Engineer: The target is Fe2+ transport system protein A, from the Bacteroidota/Chlorobiota group: MNLSELAIGESATISAFTDQEMSVKLMEMGCLPGESVKLEQVAPLGDPIAITVAGYKLSLRKSEAATVLLTK

The starting antibody Fv, with VH and VL each numbered sequentially, is: VH: EVQLVQSGAEVKKPGASVKVSCKASGYTFTDDNMHWVRQAPGQGLEWIGGIILLLGSTKYRRKFQGRVTMTADTSTSTVYMELSSLRSEDTAVYYCTRRSGRRGPLVFDYWGQGTLVTVSS VL: DVQVTQSPSSLSASVGDRVTITCRSSQSIDDYLYVNLVSWYLHKPGKAPQLLIYGNDKRASGVPDRFSGSGSGTDFTLTISSLQPEDFATYYCLQFYDTLYTFGQGTKVEIK

Co-folded model of the target and the binder:
Amino acid sequence: MNLSELAIGESATISAFTDQEMSVKLMEMGCLPGESVKLEQVAPLGDPIAITVAGYKLSLRKSEAATVLLTK
Amino acid sequence: EVQLVQSGAEVKKPGASVKVSCKASGYTFTDDNMHWVRQAPGQGLEWIGGIILLLGSTKYRRKFQGRVTMTADTSTSTVYMELSSLRSEDTAVYYCTRRSGRRGPLVFDYWGQGTLVTVSS
Amino acid sequence: DVQVTQSPSSLSASVGDRVTITCRSSQSIDDYLYVNLVSWYLHKPGKAPQLLIYGNDKRASGVPDRFSGSGSGTDFTLTISSLQPEDFATYYCLQFYDTLYTFGQGTKVEIK
Repeated sequence: MNLSELAIGESATISAFTDQEMSVKLMEMGCLPGESVKLEQVAPLGDPIAITVAGYKLSLRKSEAATVLLTK
Repeated sequence: EVQLVQSGAEVKKPGASVKVSCKASGYTFTDDNMHWVRQAPGQGLEWIGGIILLLGSTKYRRKFQGRVTMTADTSTSTVYMELSSLRSEDTAVYYCTRRSGRRGPLVFDYWGQGTLVTVSS
Repeated sequence: DVQVTQSPSSLSASVGDRVTITCRSSQSIDDYLYVNLVSWYLHKPGKAPQLLIYGNDKRASGVPDRFSGSGSGTDFTLTISSLQPEDFATYYCLQFYDTLYTFGQGTKVEIK
């Protein structure tokens, strides 16, 4: 499953990335393998989404979230 | 104890380059990231850029893009910042600071002692 | 780029005073990567900056209880409940947006 598939309030663990260029940006922001992530909000138009990762909220597009693989 | 120890003061002429080192100890070097912040006389703190040590990737503030290079030597646990084409406005104290890799982007928890770089003719 | 404005730019106060410093962000809401948080730093001449508050309201290790942070959205506050002699310094907020870090311009707290 990937991060764009979480339901609001659902948590999972980051396992890997499907896009090398995006993974650099995401890891710069603290989205590391082994970090827990929780979907907090979805904007009214369905994009962007807000997650909690590493103790802070991060907003990203669903296309960016789709590159993040999760395990539960 | 986490320590960040920087290289000594430098005096440079306009147009030259400077390379400041920051040696880390007391933690696993690649677990966290290193950033550089400066303060010119009479000015506030200014973020220059940072390096993700695990990946070797860098990000710089736009005004420094093209003039700054940040590198690391894992074998000596040392990060370097090189600033080229120096101008008098680059006179400042330069700090390295550790960004916690697992506490989010806004935790600069340990700082080096600072390195004064003076650019004068 | 995000603009980060601190208020006031400077203030004079006496030991024992309550001091409040604010930090406001001019954040682009154009659906890009953003963090709605601040951290706060203390800086004295000749010394390295010191982390006081992170995640808006969490005190760093060893920071006294008189320091507290609050806020959300674009408005954040650092409060010193009872100013001590060692608290005369310049204070900076820090924000993160779109992989870039921006310090506020600083607030100098001086003895009256």

Analyst: All structures and binding effects discussed here are computed predictions, not laboratory measurements.

Engineer: What does VH G101I/R102F do in CDR-H3?

Analyst: Predicted binding is about the same, so the starting design remains the parent sequence. A flexible glycine and a charged arginine give way to hydrophobic side chains, but neither design has a reliable placement on the target from which to read contacts.

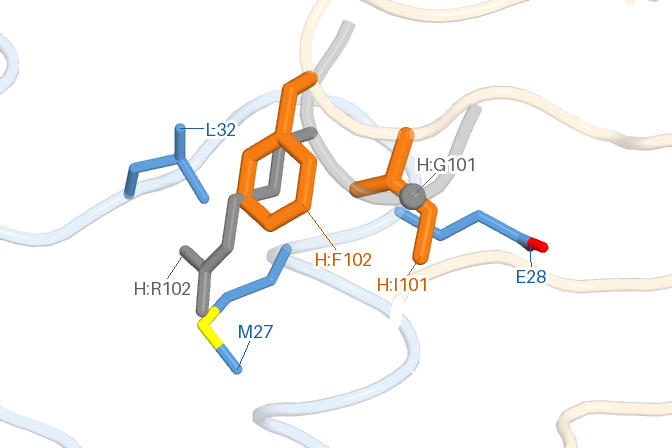
VH G101I/R102F near target Met27, Glu28 and Leu32, with the old binder overlaid on the new pose, old side chains gray, new ones orange and target residues blue. Only one of the repeated predictions is pictured each time, with dashes for its possible hydrogen bonds; the discussion ignores those that don't recur across predictions.

Engineer: And VH R102F alone?

Analyst: The calculation disfavors it. Comparison with the previous variant suggests that VH Ile101 offsets the cost of trading this arginine for an aromatic ring, though the poses are too uncertain to show how.

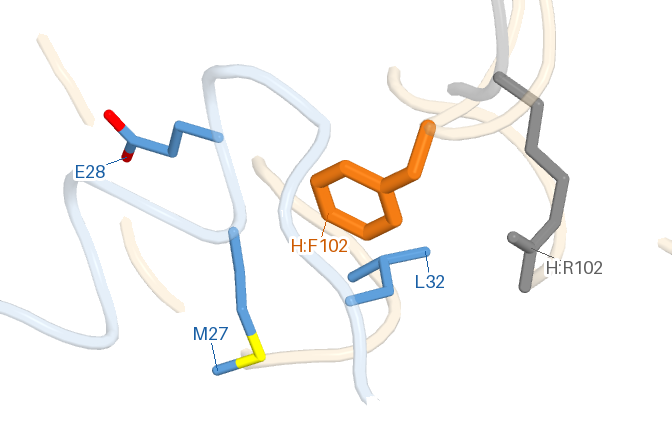
VH R102F with target Met27, Glu28 and Leu32.

Engineer: What about VH S57R, in CDR-H2?

Analyst: Predicted binding is weaker. A small hydroxyl side chain becomes long and positively charged, and with no dependable pose before or after, the cause stays open.

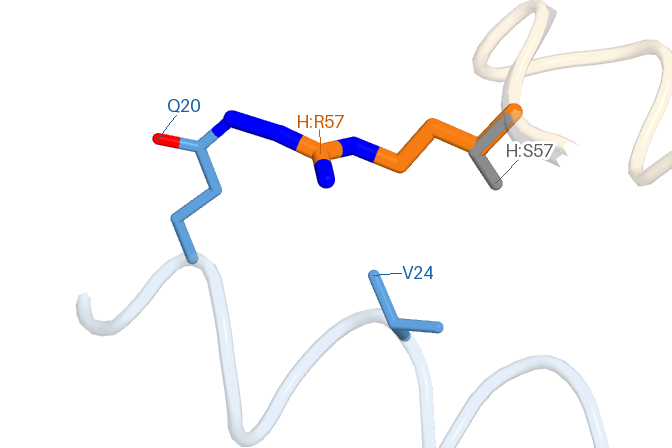
VH S57R with target Gln20 and Val24.

Engineer: How does VH S57F fare alongside VL V35G, in CDR-L1?

Analyst: Predicted binding is essentially unchanged. Adding a ring to one loop and removing a branched side chain from the other leaves the antibody's placement unresolved, and neither mutation is kept.

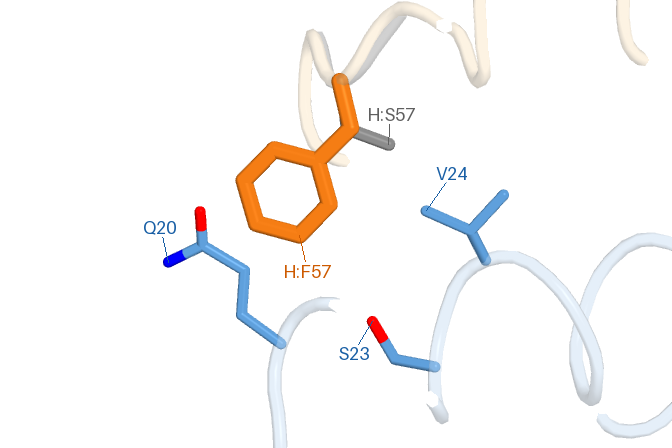
VH S57F with target Gln20, Ser23 and Val24.

Engineer: What happens with VH R102V?

Analyst: This variant is disfavored by the calculation. Valine and phenylalanine both do worse than arginine as single mutations, hinting that its charge or reach matters, although no trustworthy contacts support that yet.

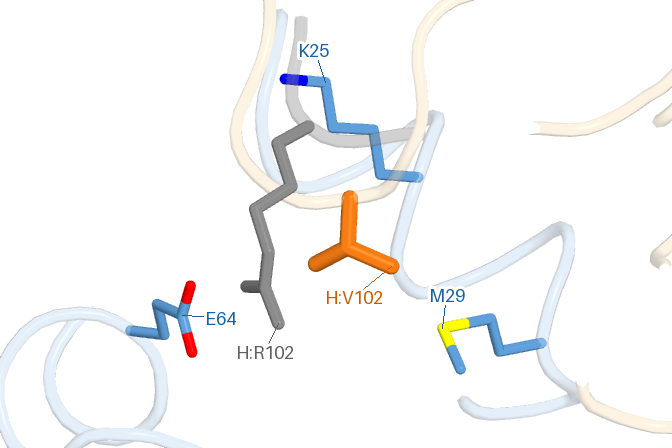
VH R102V with target Lys25, Met29 and Glu64.

Engineer: And VH I52W/V107I, spanning CDR-H2 and CDR-H3?

Analyst: Predicted binding stays level, and the parent sequence stands. Both hydrophobic side chains grow, but the added bulk does not yield a well-defined complex.

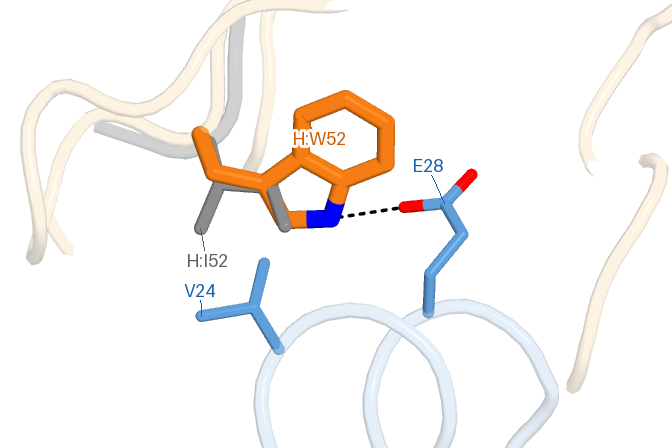
VH I52W with target Val24 and Glu28.

Engineer: What comes of VH R102I with VL Y34G/V35A?

Analyst: Predicted binding is weaker. CDR-H3 again exchanges arginine for a hydrophobic residue, while CDR-L1 loses bulk. This fits the earlier results at VH position 102, but the mutations come together and the pose is still uncertain.

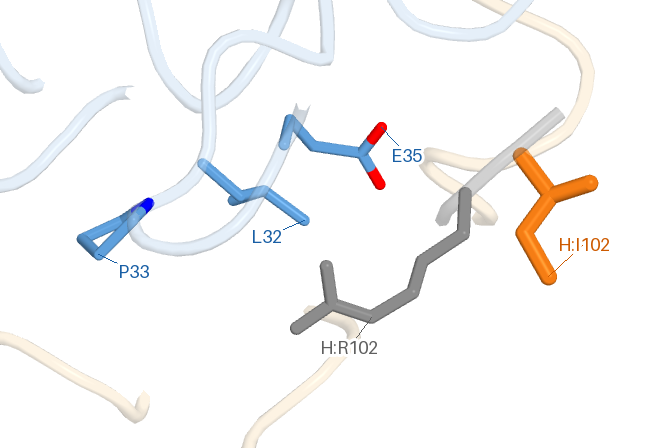
VH R102I with target Leu32, Pro33 and Glu35.

Engineer: How about VH R103G, in CDR-H3, with VL Y34T/V35A?

Analyst: The modelled interface improves, and this becomes the parent sequence. A defined pose emerges, with VH Gly103 forming a backbone-to-backbone hydrogen bond to Ala54 in a target loop. Glycine, lacking a side chain, may let the main chains approach closely. VL Thr34 and Ala35 make no consistent target contact, so any contribution from them may come from reduced bulk. No mutation can take the credit alone.

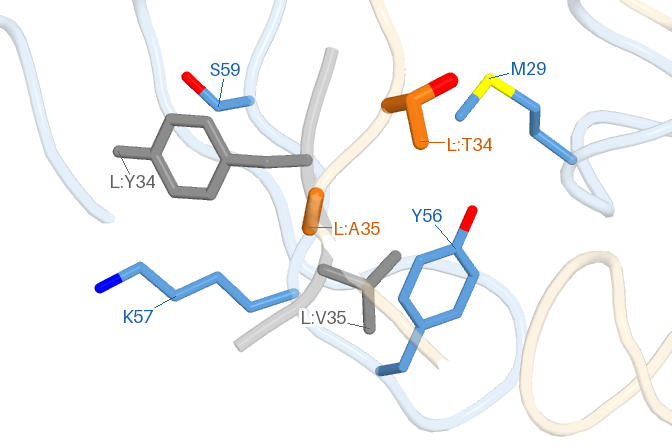
VL Y34T/V35A with target Met29, Tyr56, Lys57 and Ser59.

Engineer: From that parent sequence, what does VH L55I/G101F do?

Analyst: Predicted binding is stronger, and both mutations are carried forward. In CDR-H2, Ile55 rests against target Met27 just as leucine does. VH Gly101 only grazes target Gly30 and Ala54, whereas Phe101 packs against target Glu28, Gly30 and Leu32, where a helix runs into a loop. Covering that surface with a broad ring is the likelier source of the gain, though it is not isolated. Elsewhere, VL Tyr101 gains contact with target Glu28, and VL Leu37 leaves target Tyr56.

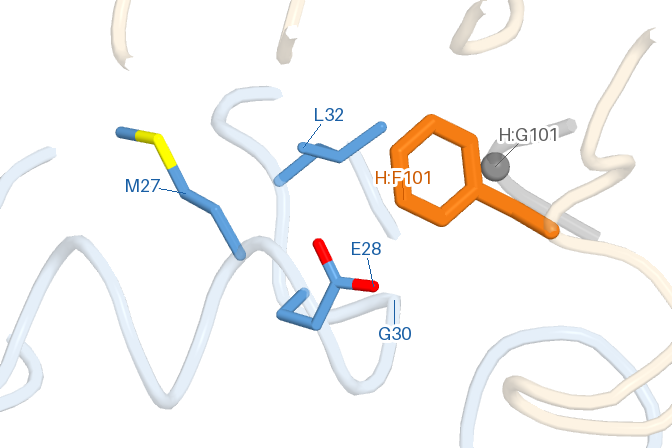
VH G101F with target Met27, Glu28, Gly30 and Leu32.

Engineer: What about VH R99V in CDR-H3 with VL F96W in CDR-L3?

Analyst: Predicted binding is far weaker, so both are dropped. In the parent sequence, VH Arg99 forms a salt bridge with target Glu28 and hydrogen-bonds to its backbone, while VL Phe96 lies against target Glu28 and Met29. The variant has no reliable pose at all. Valine's side chain cannot make either polar interaction, and tryptophan may crowd the helix, so either mutation could be responsible.

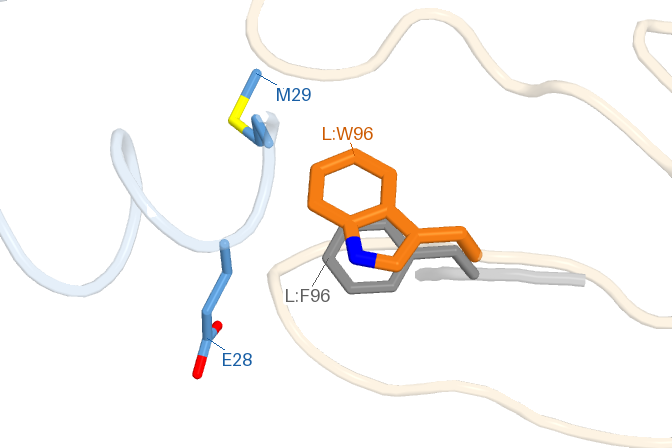
VL F96W with target Glu28 and Met29.

Engineer: And VH L106T in CDR-H3 with VL I29V in CDR-L1?

Analyst: The calculation favors this pair, which joins the parent sequence. Neither position steadily touches the target before or after, so the effect may come through loop shape. VL Leu37 regains target Tyr56, while the salt bridge from VH Arg99 to target Glu28 disappears, as does packing of VL Phe96 on target Glu28 and VL Thr99 on target Lys25. These contacts do not readily explain the gain.

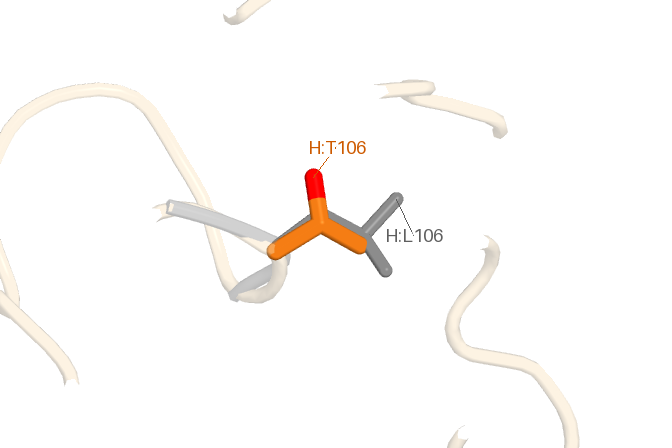
VH L106T, with no target residue near enough to draw.

Engineer: What does VL L33V/A35R do in CDR-L1?

Analyst: The modelled interface deteriorates, and the parent sequence stays. VL Leu33 spans Lys25 and Met29 on the target helix and Leu58 on a target strand, but the shorter valine merely brushes target Ser59 and Arg61. VL position 35 trades alanine's contact with target Tyr56 for arginine's with target Leu58. Losing leucine's reach into that largely nonpolar patch is a plausible cause, though the arginine may contribute.

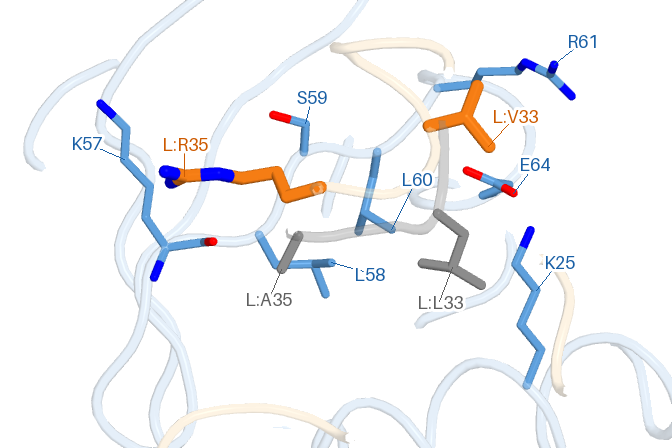
VL L33V/A35R with target Lys25, Leu58, Ser59, Arg61 and Glu64.

Engineer: How does VH G103L fare with VL Y32D/T34N?

Analyst: It is strongly disfavored by the calculation. VH Leu103 loses glycine's hydrogen bond to target Ala54 and only skims target Tyr56. VL Asp32 gives up tyrosine's packing against target Pro48 and Arg61, and VL Asn34 lacks threonine's faint contacts with target Met29, Leu58 and Ser59.

The pose shifts, separating VH Arg102 from target Ala54 and VL Leu33 from target Lys25 and Met29. New contacts, including a hydrogen bond from VH Asn33 to target Glu28, apparently cannot compensate for disturbing both loops.

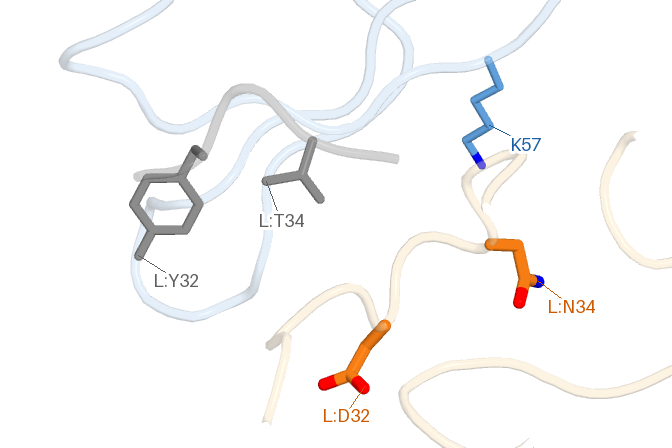
VL Y32D/T34N with target Lys57, the old binder overlaid on the new pose.

Engineer: What about VH V107N, in CDR-H3?

Analyst: Predicted binding hardly moves, so valine stays. Neither the nonpolar nor the polar side chain makes lasting target contact, which may explain the tolerance. VL Leu33 picks up target Leu60, while VL Tyr32 loses target Pro48 and Arg61.

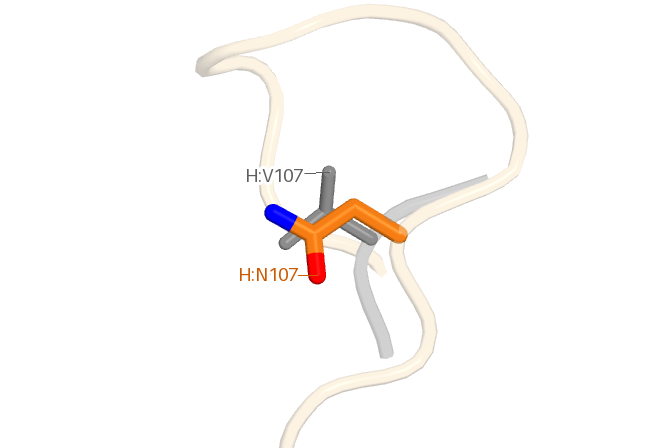
VH V107N, with no target residue within drawing range.

Engineer: And VH G103L with VL L33F?

Analyst: The modelled interface deteriorates sharply, and neither is kept. VH Leu103 again lacks the backbone bond to target Ala54. VL Phe33 only grazes target Leu58 and Ser59, suggesting that a rigid ring fits poorly where leucine nestles. VH Arg102, VH Pro105 and VL Ala35 lose target Ala54, Met29 and Tyr56 respectively, although VL Phe96 and Thr99 regain their helix contacts. Both variants carrying VH G103L fare badly, but neither isolates it.

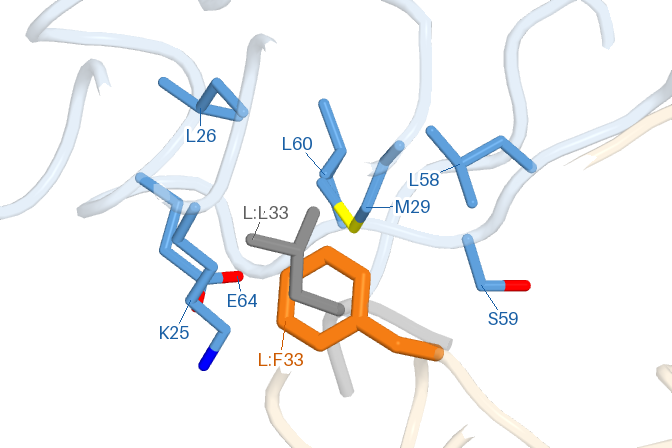
VL L33F with target Lys25, Met29, Leu58 and Ser59.

Engineer: What does VH N33A do in CDR-H1?

Analyst: Predicted binding is stronger, and alanine enters the parent sequence. Neither residue has a persistent target contact, but VL Leu33 gains packing against target Glu64. Since this mutation comes alone, the gain belongs to it. Removing the amide may help the surrounding loops settle, though the mechanism is unclear.

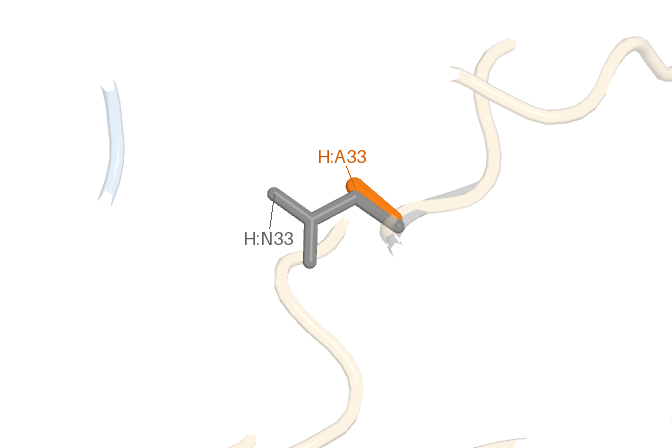
VH N33A, with no target residue close enough to show.

Engineer: How about VH G104M/P105M, in CDR-H3?

Analyst: Predicted binding is much weaker, and the pair is dropped. In the parent sequence, VH Gly104 lightly touches target Tyr56 and VH Pro105 sits against target Met29. In the variant, VH Met104 takes over the backbone bond to target Ala54 from VH Gly103, and VH Met105 lies on target Tyr56. VH Ile52 gains target Met27, but VH Arg102 loses target Ala54 and VL Leu33 loses target Met29. Glycine and proline often define tight turns, so replacing both probably reshapes the loop.

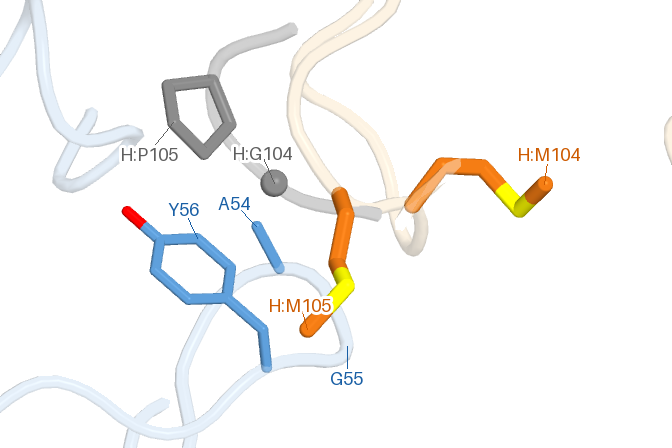
VH G104M/P105M with target Ala54, Gly55 and Tyr56, the old binder overlaid on the new pose.

Engineer: Which design is best overall?

Analyst: It carries VH N33A/L55I/G101F/R103G/L106T and VL I29V/Y34T/V35A. Its predicted binding is far stronger than the starting design's, and its interface is confidently modelled.

Its sequence is: VH: EVQLVQSGAEVKKPGASVKVSCKASGYTFTDDAMHWVRQAPGQGLEWIGGIILLIGSTKYRRKFQGRVTMTADTSTSTVYMELSSLRSEDTAVYYCTRRSFRGGPTVFDYWGQGTLVTVSS VL: DVQVTQSPSSLSASVGDRVTITCRSSQSVDDYLTANLVSWYLHKPGKAPQLLIYGNDKRASGVPDRFSGSGSGTDFTLTISSLQPEDFATYYCLQFYDTLYTFGQGTKVEIK

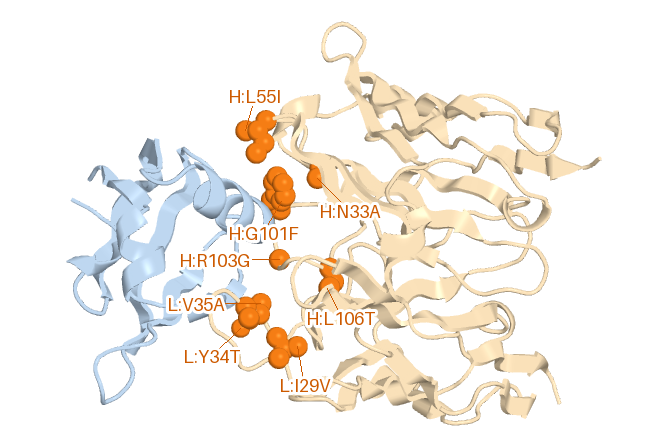
The whole final complex, with the target pale blue, the binder pale orange and side chains that differ from the start as orange spheres.

Engineer: So what does this target want from a binder?

Analyst: The predictions favor hydrophobic cover along the target helix, with polar partners for its Glu28. VH Ile55 and the aromatic VH Phe101 cover target Met27, with the ring extending to target Gly30 and Leu32. VH Pro105 and VL Phe96 meet target Met29, and the small VH Ser57 meets target Val24. Target Glu28 receives packing from VH Ile52, a salt bridge from VH Lys59 and a hydrogen bond to its backbone from VH Arg99.

They also favor close backbone pairing nearby. VH Gly103 bonds to target Ala54, beside a salt bridge from VH Arg102 to target Glu35, and VL Leu33 and Thr34 bond to target Ser59. Leucine's size appears to suit the space among target Lys25, Met29, Leu58 and Glu64. The ring of VL Tyr32 covers target Pro48, Leu60 and Arg61, while nonpolar VL Ala35 and Leu37 lie against target Tyr56. Away from direct contact, alanine is preferred to asparagine at VH position 33.

The calculation argues against hydrophobic replacement of VH Arg102 alone and against arginine at VH position 57. From combined mutations, and so less certainly, it also discourages bulk at VH positions 103 to 105, resizing VL Leu33, and replacing VH Arg99 while enlarging VL Phe96.